Shaping a nanobody against a DUF4286 protein

The nanobody covers a mostly helical patch on a DUF4286 domain-containing protein from Candidatus Melainabacteria. This surface combines small residues with a phenylalanine, a lysine, an aspartate and a tryptophan from a nearby strand.

Target sequence: MLVYEVNLEVKEEAKFAFAGWLPGHIDQMLKFEGFKAAQWFFRNHEEEEREPDGTQLWTIQYIVESKDNLETYLKRHAPKMREEALTKFGDKFKASRRVLHLLSVAGADFGD

Starting nanobody: EVQLVESGGGLVQAGGSLRLSCVASGIDISNLIMAWYRQPPGNERDWVATILGSESGYADSVKGRFTVSRDNAKNTLYLQMNSLEPEDTATYYCWDFRYRIWGQGTLVTVSS

Predicted structure:
């Protein structure tokens, strides 16, 4: 199990349009083999010790079953999915991505 | 069970107004991100408006004509639609971001 994390900086002028589009994009992502769940987070500039810069800071974490699932996505599907966002929003957002590998879970009875 | 039920749709002449309602049950919408979407005949669902706290955002095609609001005491989301155009003809859906639940929709038909 691993997390595919997408970190978005979305310009204020586009935040509601992006938020209106993003749920459908996430649903498409969840149809890929091994993509099991997604969580969408807001991040606060002040809590990250960043100056306000006219952007919304969002994080989407996809729970992915295996490394092979993610590699298949990255090779076969990611270019199209990324192009979809770029076509619609152009320079109104930036994205960066991380891959997180689960080492352990503490408090396993919490929320399960 | 969580449910969203839209109402207030109907036939209206161009230039007219309608107010749509979305009554929620099984969830408290007062602190949720809520949205309106619409599906024109034979087309995909399009984002219309989103409300978060005291902020709201609108698709370019409806800015200045539509207003989203909520009444927390009635657990109800509203869409006030003014200066309606034939291109606004669609089934309108409310949606909540947290539980990702759609209502059944209410049809709006705008005649020229």
């Amino acid at each position: 199990m691993l997390v595919y994390e997408v970190n978005l900086e979305v310009k204020e002028e586009a935040k509601f349009a992006f938020a209106g589009w993003l749920p459908g994009h996430i649903d498409q992502m969840l149809k890929f083999e091994g993509f099991k769940a997604a969580q969408w987070f807001f991040r606060n500039h002040e809590e990250e010790e960043r100056e306000p810069d006219g952007t919304q800071l969002w994080t989407i974490q996809y729970i992915v079953e295996s490394k092979d699932n993610l590699e298949t996505y990255l090779k076969r599907h990611a270019p199209k999915m990324r192009e979809e966002a770029l076509t619609k929003f152009g320079d109104k957002f930036k994205a960066s991505r991380r891959v997180l590998h689960l080492l352990s879970v503490a408090g396993a009875d919490f929320g399960d | 069970e969580v449910q969203l039920v839209e109402s207030g749709g109907g036939l209206v002449q161009a230039g007219g107004s309608l107010r749509l309602s979305c009554v929620a049950s099984g969830i408290d919408i007062s602190n949720l991100i809520m949205a309106w979407y619409r599906q024109p005949p034979g087309n995909e669902r399009d984002w219309v408006a989103t409300i978060l706290g005291s902020e709201s955002g609108y698709a370019d095609s409806v800015k200045g004509r539509f207003t989203v609001s909520r009444d927390n005491a009635k657990n109800t989301l509203y869409l006030q639609m003014n200066s309606l155009e034939p291109e606004d003809t669609a089934t309108y859906y409310c949606w909540d971001f947290r539980y990702r639940i759609w209502g059944q929709g209410t049809l709006v038909t705008v005649s020229s």

Every structure here, and every gain, loss or tie, is estimated by computation rather than measured. Numbering is sequential along each chain and follows no antibody scheme. Residues belong to the binder unless identified as the target's.

At the start, framework residues Tyr37, Trp47 and Trp95 together cover target Phe16, Ala17, Gly20 and Pro23, while the binding loops CDR2 and CDR3 supply the other contacts. Each candidate is made from, and compared with, the best design so far, called the reference.

Candidate 1. In CDR2, Glu55 forms a salt bridge with target Lys15 and rests against target Phe16. What does Glu55→Arg do?

Prediction: Modelled binding is greatly reduced, and the starting design remains the reference. The nanobody cannot be placed reliably on the target, plausibly because a positive side chain repels the lysine that glutamate attracts.

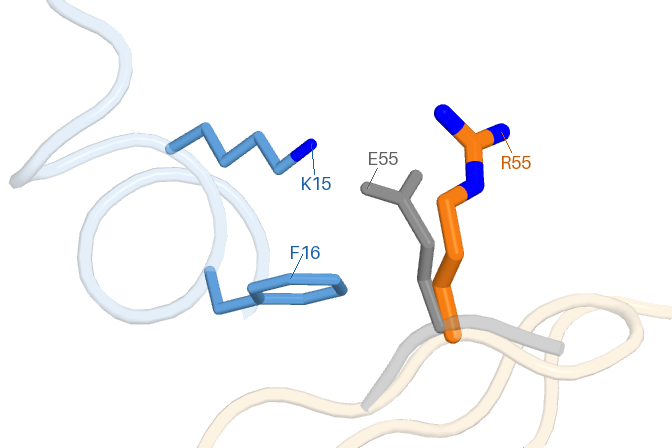
Glu55→Arg overlaid on the reference pose near target Lys15 and Phe16, with the old side chain gray, the new one orange and target residues blue. Each close-up shows one of several predicted models, with close polar atoms joined by dashes; the text goes by what most predictions agree on, which may be fewer bonds.

Candidate 2. Leu52, also in CDR2, has no consistent contact with the target. How does Leu52→Glu fare?

Prediction: It ranks better and becomes the reference. Glu52 only grazes target Phe16, and Glu55 now lies near the similarly charged target Glu12. These contacts do not explain the gain.

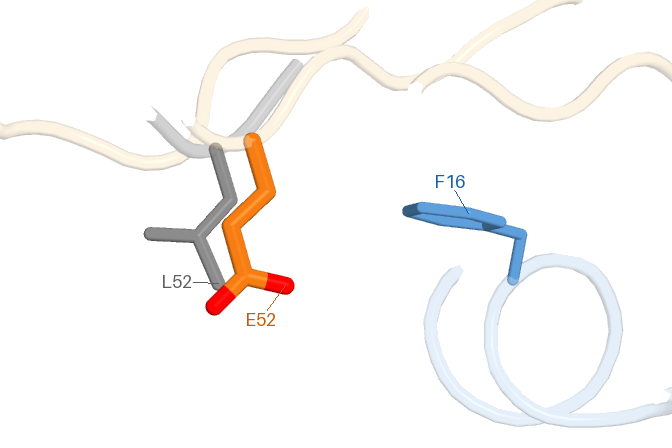
Leu52→Glu, shown with target Phe16.

Candidate 3. Thr50 in CDR2 lies against target Phe16. What happens when Thr50→Val exchanges its hydroxyl for a methyl group?

Prediction: Computed binding is essentially unchanged, so threonine stays. Valine keeps the contact, and Phe97 gains one with target Pro23. The two side chains have similar shapes, and the tie suggests that the hydroxyl is dispensable.

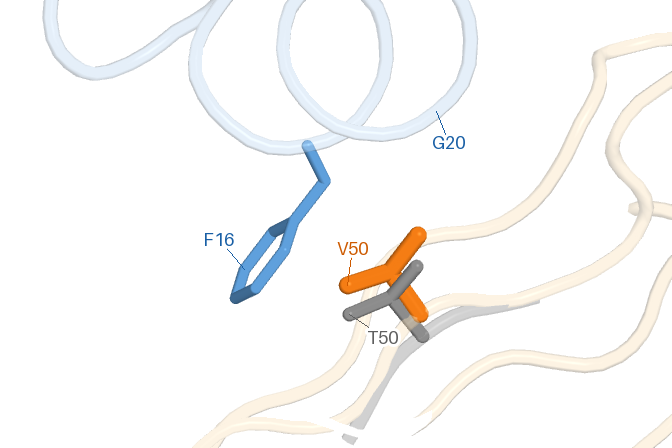
Thr50→Val, with target Phe16 and Gly20.

Candidate 4. Glu55 pairs with target Lys15, touches target Phe16 and sits near target Glu12. What follows from the uncharged replacement Glu55→Leu?

Prediction: The candidate is far inferior by the score. Leucine still meets target Phe16, and Glu52 takes over the salt bridge. In this particular design, the relocated bridge apparently does not make up for the loss of Glu55.

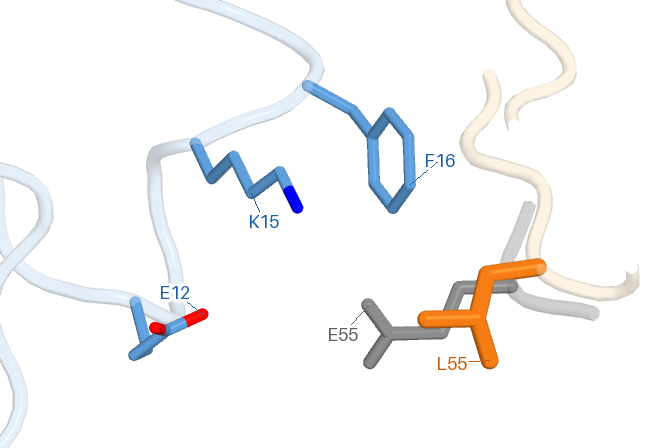
Glu55→Leu, with target Glu12, Lys15 and Phe16.

Candidate 5. Gly57 in CDR2 just brushes target Phe16. What is the effect of Gly57→Ile?

Prediction: The candidate is much less likely to bind, by the model, and has no dependable bound arrangement. A branched side chain may crowd this spot or disturb a backbone shape that glycine permits.

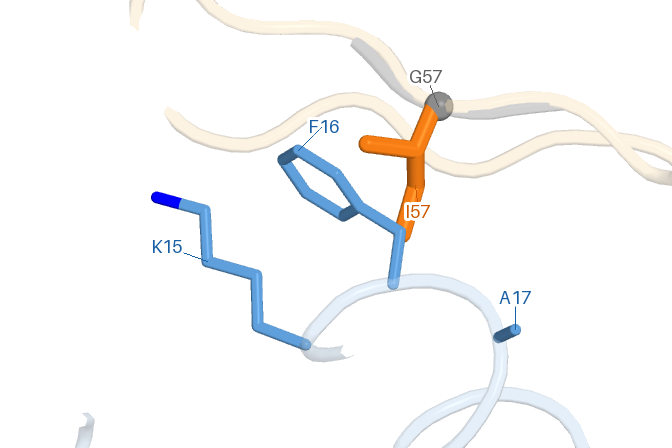
Gly57→Ile overlaid on the reference pose, with target Lys15, Phe16 and Ala17.

Candidate 6. Glu55 bridges to target Lys15, and both it and Gly57 border target Phe16. How do Glu55→Ser and Gly57→Asp perform together?

Prediction: The pair ranks far worse, and its placement is uncertain. An acid two positions along does not seem to substitute for Glu55, although losing the glycine could also be responsible.

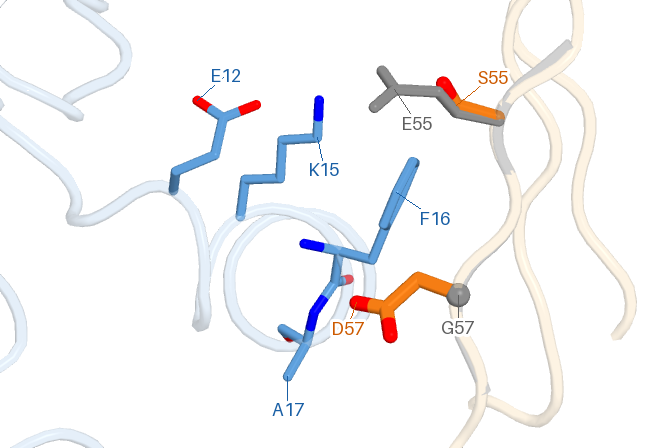
Glu55→Ser and Gly57→Asp overlaid on the reference pose, with target Glu12, Lys15, Phe16 and Ala17.

Candidate 7. What if the same positions, beside target Lys15 and Phe16, receive Glu55→Arg and Gly57→Asp?

Prediction: Expected affinity is far lower, and no trustworthy complex emerges. Arg55 alone already causes a large drop in the starting design, so the aspartate's share is unknown.

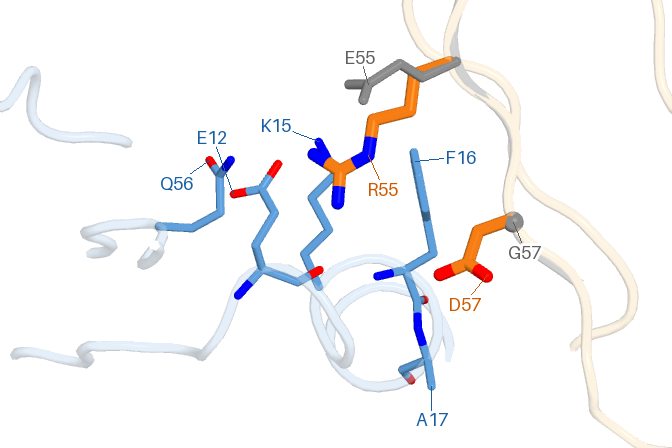
Glu55→Arg and Gly57→Asp overlaid on the reference pose, with target Glu12, Lys15, Phe16, Ala17 and Gln56.

Candidate 8. Thr50 presses against target Phe16, which Ser56 in the same loop only skims. What comes of Thr50→Arg with Ser56→Val?

Prediction: Modelled binding is sharply reduced, with no well-defined position for the nanobody. A long, charged arginine may fit poorly where compact threonine or valine serves, but neither replacement is tested alone.

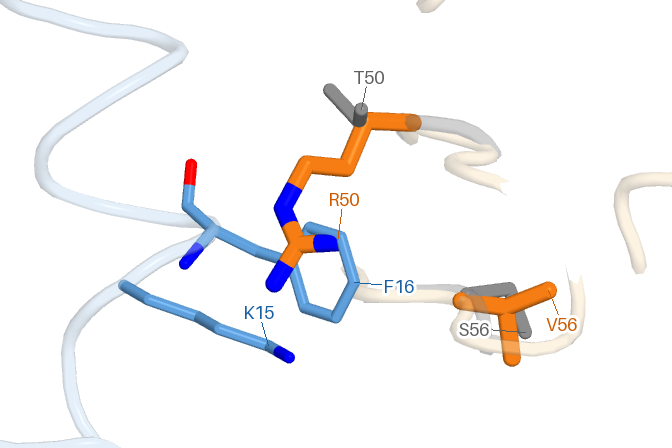
Thr50→Arg and Ser56→Val overlaid on the reference pose, with target Lys15 and Phe16.

Candidate 9. Ile33 in CDR1 makes no lasting contact with the target. How does Ile33→Met compare?

Prediction: It is superior by the score, and Met33 joins Glu52 in the reference. Methionine touches target Ala19 and Trp40, while Phe97 picks up target Pro23. The longer, flexible side chain probably reaches nonpolar surface that branched isoleucine cannot.

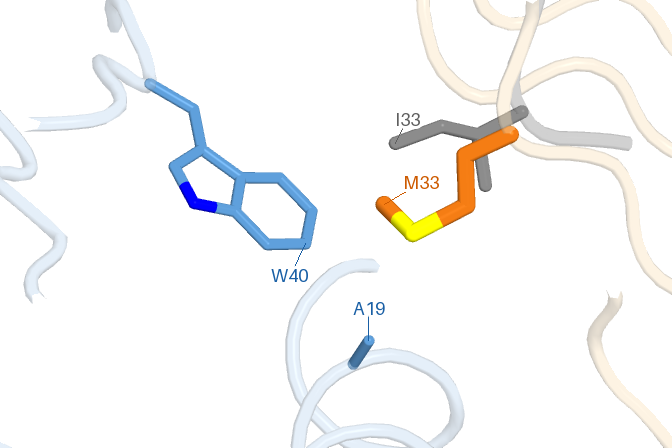
Ile33→Met, with target Ala19 and Trp40.

Candidate 10. Arg100 in CDR3 forms a salt bridge with target Asp27 and a hydrogen bond to the backbone of target Pro23, while Ser56 grazes target Phe16. What do Ser56→Thr and Arg100→Tyr bring?

Prediction: The candidate ranks far worse. Tyr100 hydrogen-bonds to both of arginine's partners and leans on the proline, but the salt bridge is gone, and Met33 loses target Ala19 and Trp40. Thr56 remains marginal. The missing charge is a likely cause, though this pair cannot establish it.

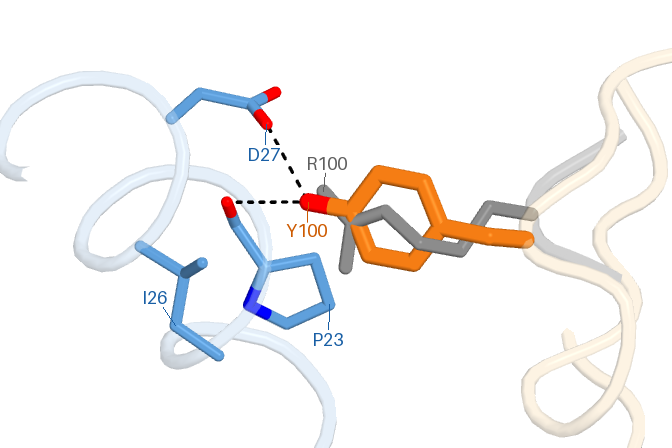
Arg100→Tyr, with target Pro23, Ile26 and Asp27.

Candidate 11. Phe97 in CDR3 nestles against target Ala19, Pro23 and Trp40, and Glu55 contacts target Lys15 and Phe16 near target Glu12. What results from Glu55→Asp with Phe97→Tyr?

Prediction: Computed affinity is higher, and both replacements enter the reference. Tyr97 keeps the ring contacts and adds a hydrogen bond to the backbone of target Ala19, which Met33 no longer touches. The shorter Asp55 retains its salt bridge and packing without lying close to target Glu12. Both the added bond and the eased repulsion could contribute.

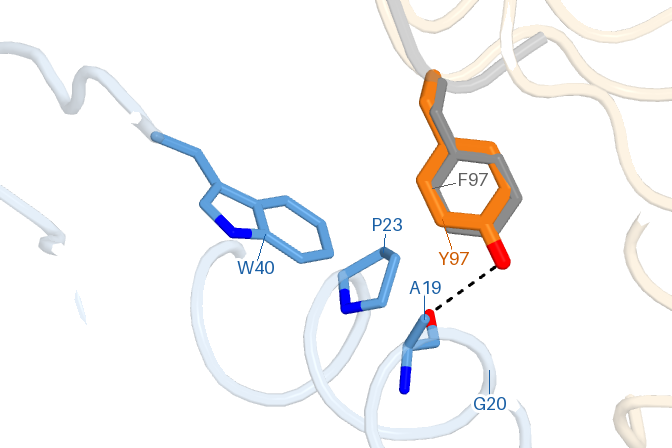
Phe97→Tyr, with target Ala19, Gly20, Pro23 and Trp40.

Candidate 12. Asp55 now pairs with target Lys15 and lies against target Phe16. Where does Asp55→Val rank?

Prediction: It ranks about level, and Asp55 stays. Valine touches target Phe16 while Glu52 bridges to the lysine. The same handover accompanies the large loss with Glu55→Leu, so it cannot alone explain the tie. Perhaps Met33 and Tyr97 make this reference more tolerant.

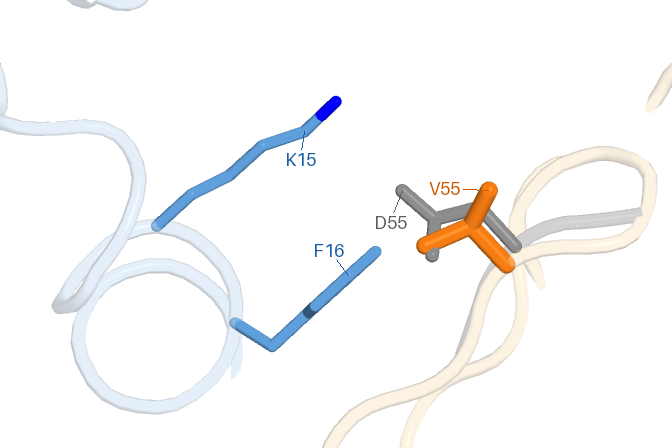
Asp55→Val, with target Lys15 and Phe16.

Candidate 13. Ser56 skims target Phe16, and Arg100 bonds to target Pro23 and Asp27. How does the design respond to Ser56→Ala with Arg100→Trp?

Prediction: Modelled binding is about unchanged, and neither replacement is kept. Ala56 remains peripheral. Trp100 hydrogen-bonds to target Asp27 and spreads over target Pro23, Ile26 and Trp40, so broader packing may offset the lost salt bridge.

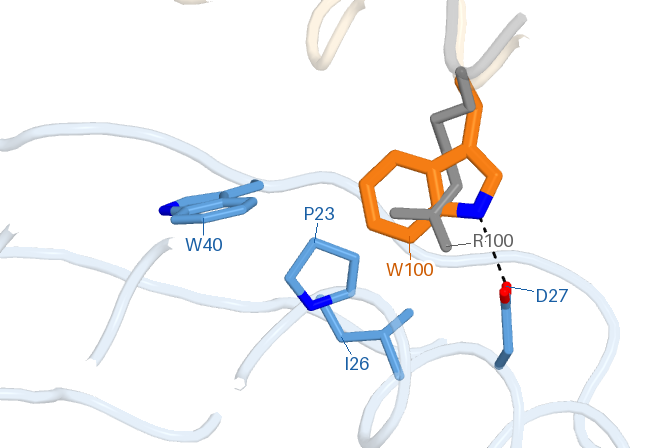
Arg100→Trp, with target Pro23, Ile26, Asp27 and Trp40.

Candidate 14. What happens when Asp55→Met replaces the acid that contacts target Lys15 and Phe16?

Prediction: The candidate is about as likely to bind, by the model, and the reference stands. Methionine meets target Phe16, and Glu52 again takes up the salt bridge. This design seems to accept uncharged side chains of different lengths here.

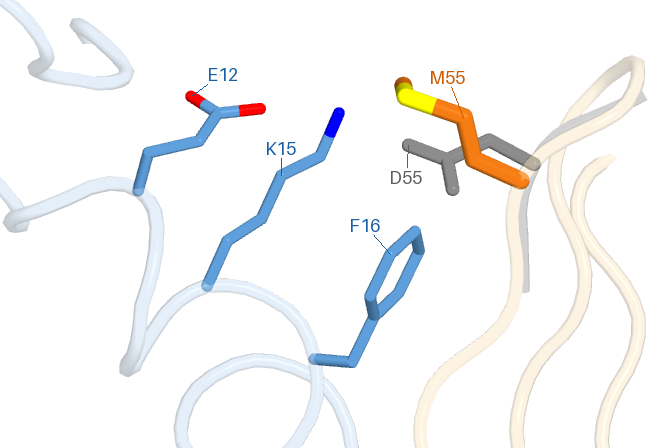
Asp55→Met, with target Glu12, Lys15 and Phe16.

Candidate 15. Asp55 engages target Lys15 and Phe16, and Gly57 lightly touches the latter. What is the result of Asp55→Val with Gly57→Leu?

Prediction: Expected affinity is much lower, and the model finds no convincing bound position. Because Val55 alone is neutral, the loss points to Leu57. As with isoleucine, crowding or a distorted backbone is a plausible cause.

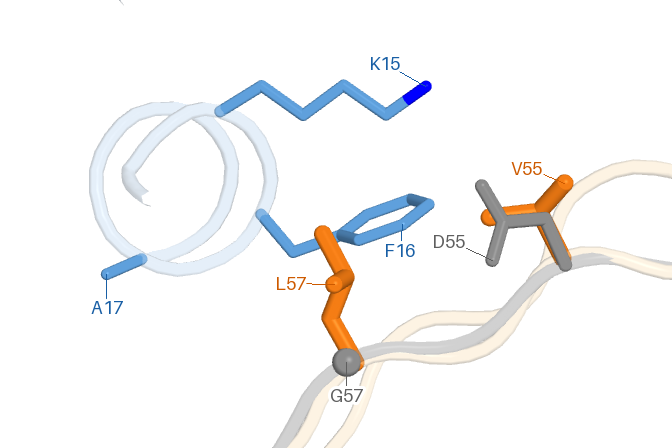
Asp55→Val and Gly57→Leu overlaid on the reference pose, with target Lys15, Phe16 and Ala17.

Candidate 16. Tyr97 contacts target Ala19, Pro23 and Trp40 and hydrogen-bonds to the alanine's backbone. What does Tyr97→Phe do?

Prediction: Computed binding is reduced, so tyrosine stays. Phenylalanine preserves the packing but lacks the hydrogen bond. This isolates the hydroxyl and suggests that its bond contributes to the gain in candidate 11.

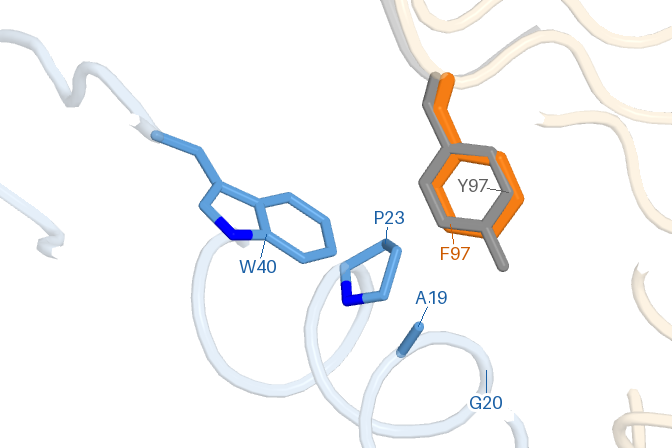
Tyr97→Phe, with target Ala19, Gly20, Pro23 and Trp40.

Candidate 17. Arg100 pairs with target Asp27 and bonds to the backbone of target Pro23. How does Arg100→Tyr fare alone?

Prediction: It is far inferior by the score. Tyrosine hydrogen-bonds to both partners and rests on target Asp27. It probably falls short because it offers neither arginine's charge nor tryptophan's broad nonpolar contact.

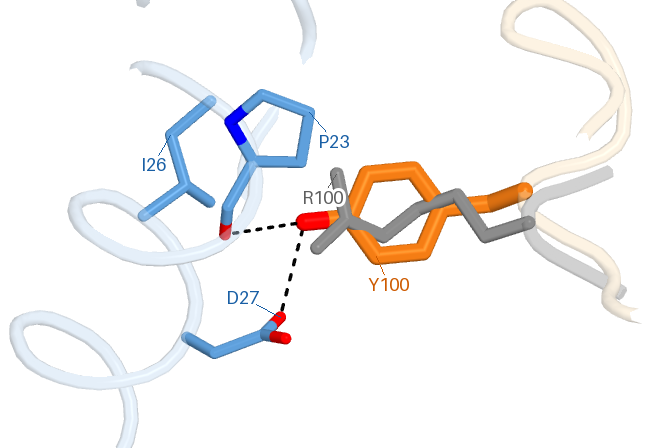
Arg100→Tyr, shown beside target Pro23, Ile26 and Asp27.

Candidate 18. With Asp55 bridging to target Lys15 and touching target Phe16, what is the effect of Asp55→Leu?

Prediction: Expected affinity is about the same, and the reference is retained. Leucine lies against target Phe16 while Glu52 pairs with the lysine. Candidate 4 makes these same contacts yet ranks far below its own reference, so the cost of leucine appears to depend on the rest of the design.

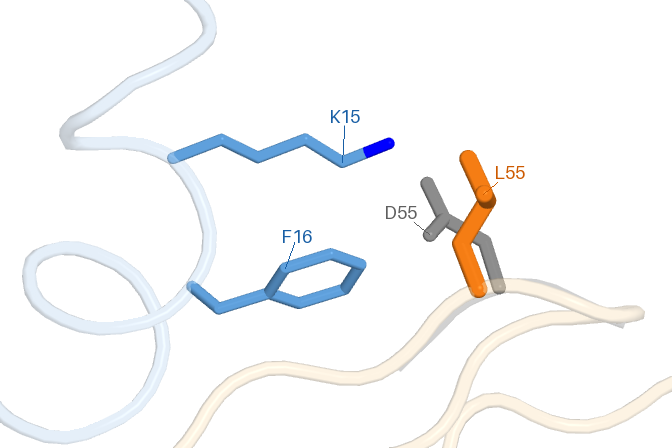
Asp55→Leu, with target Lys15 and Phe16.

The best design overall is candidate 11, which carries Ile33→Met, Leu52→Glu, Glu55→Asp and Phe97→Tyr. It ranks far better than the start, and its interface is predicted with confidence.

Final nanobody: EVQLVESGGGLVQAGGSLRLSCVASGIDISNLMMAWYRQPPGNERDWVATIEGSDSGYADSVKGRFTVSRDNAKNTLYLQMNSLEPEDTATYYCWDYRYRIWGQGTLVTVSS

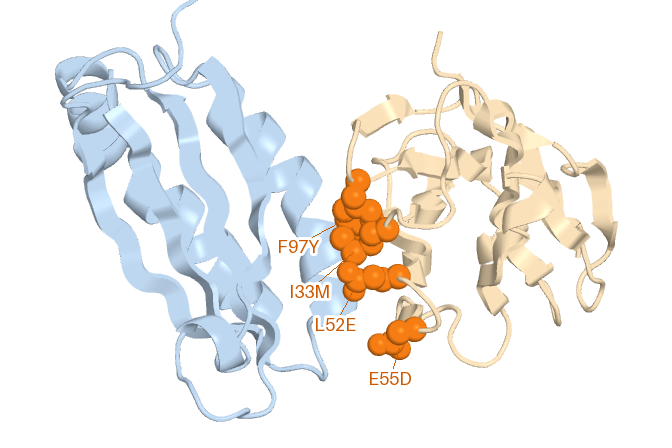
The whole final complex, with the target pale blue, the binder pale orange and side chains that differ from the start as orange spheres.

The predictions favor a binder that covers this helical patch with aromatic rings and meets target Lys15 and Asp27 with opposite charges. Tyr37, Trp47 and Trp95 provide the framework contacts, although no replacement tests them. Position 97 does better with tyrosine, which both packs and bonds to the target backbone. Position 100 favors arginine facing target Asp27, with tryptophan comparable when accompanied by Ala56. Position 50 accepts compact threonine or valine against target Phe16. Met33 and Glu52 are also favored, though their final contacts explain this less clearly.

At position 55, an acid facing target Lys15 is the most dependable choice, and valine, methionine and leucine match it in the design that already has Met33 and Tyr97. The predictions argue against arginine at 55, tyrosine at 100 and the combination of Arg50 with Val56. They also favor keeping Gly57, since every candidate that replaces it ranks far worse.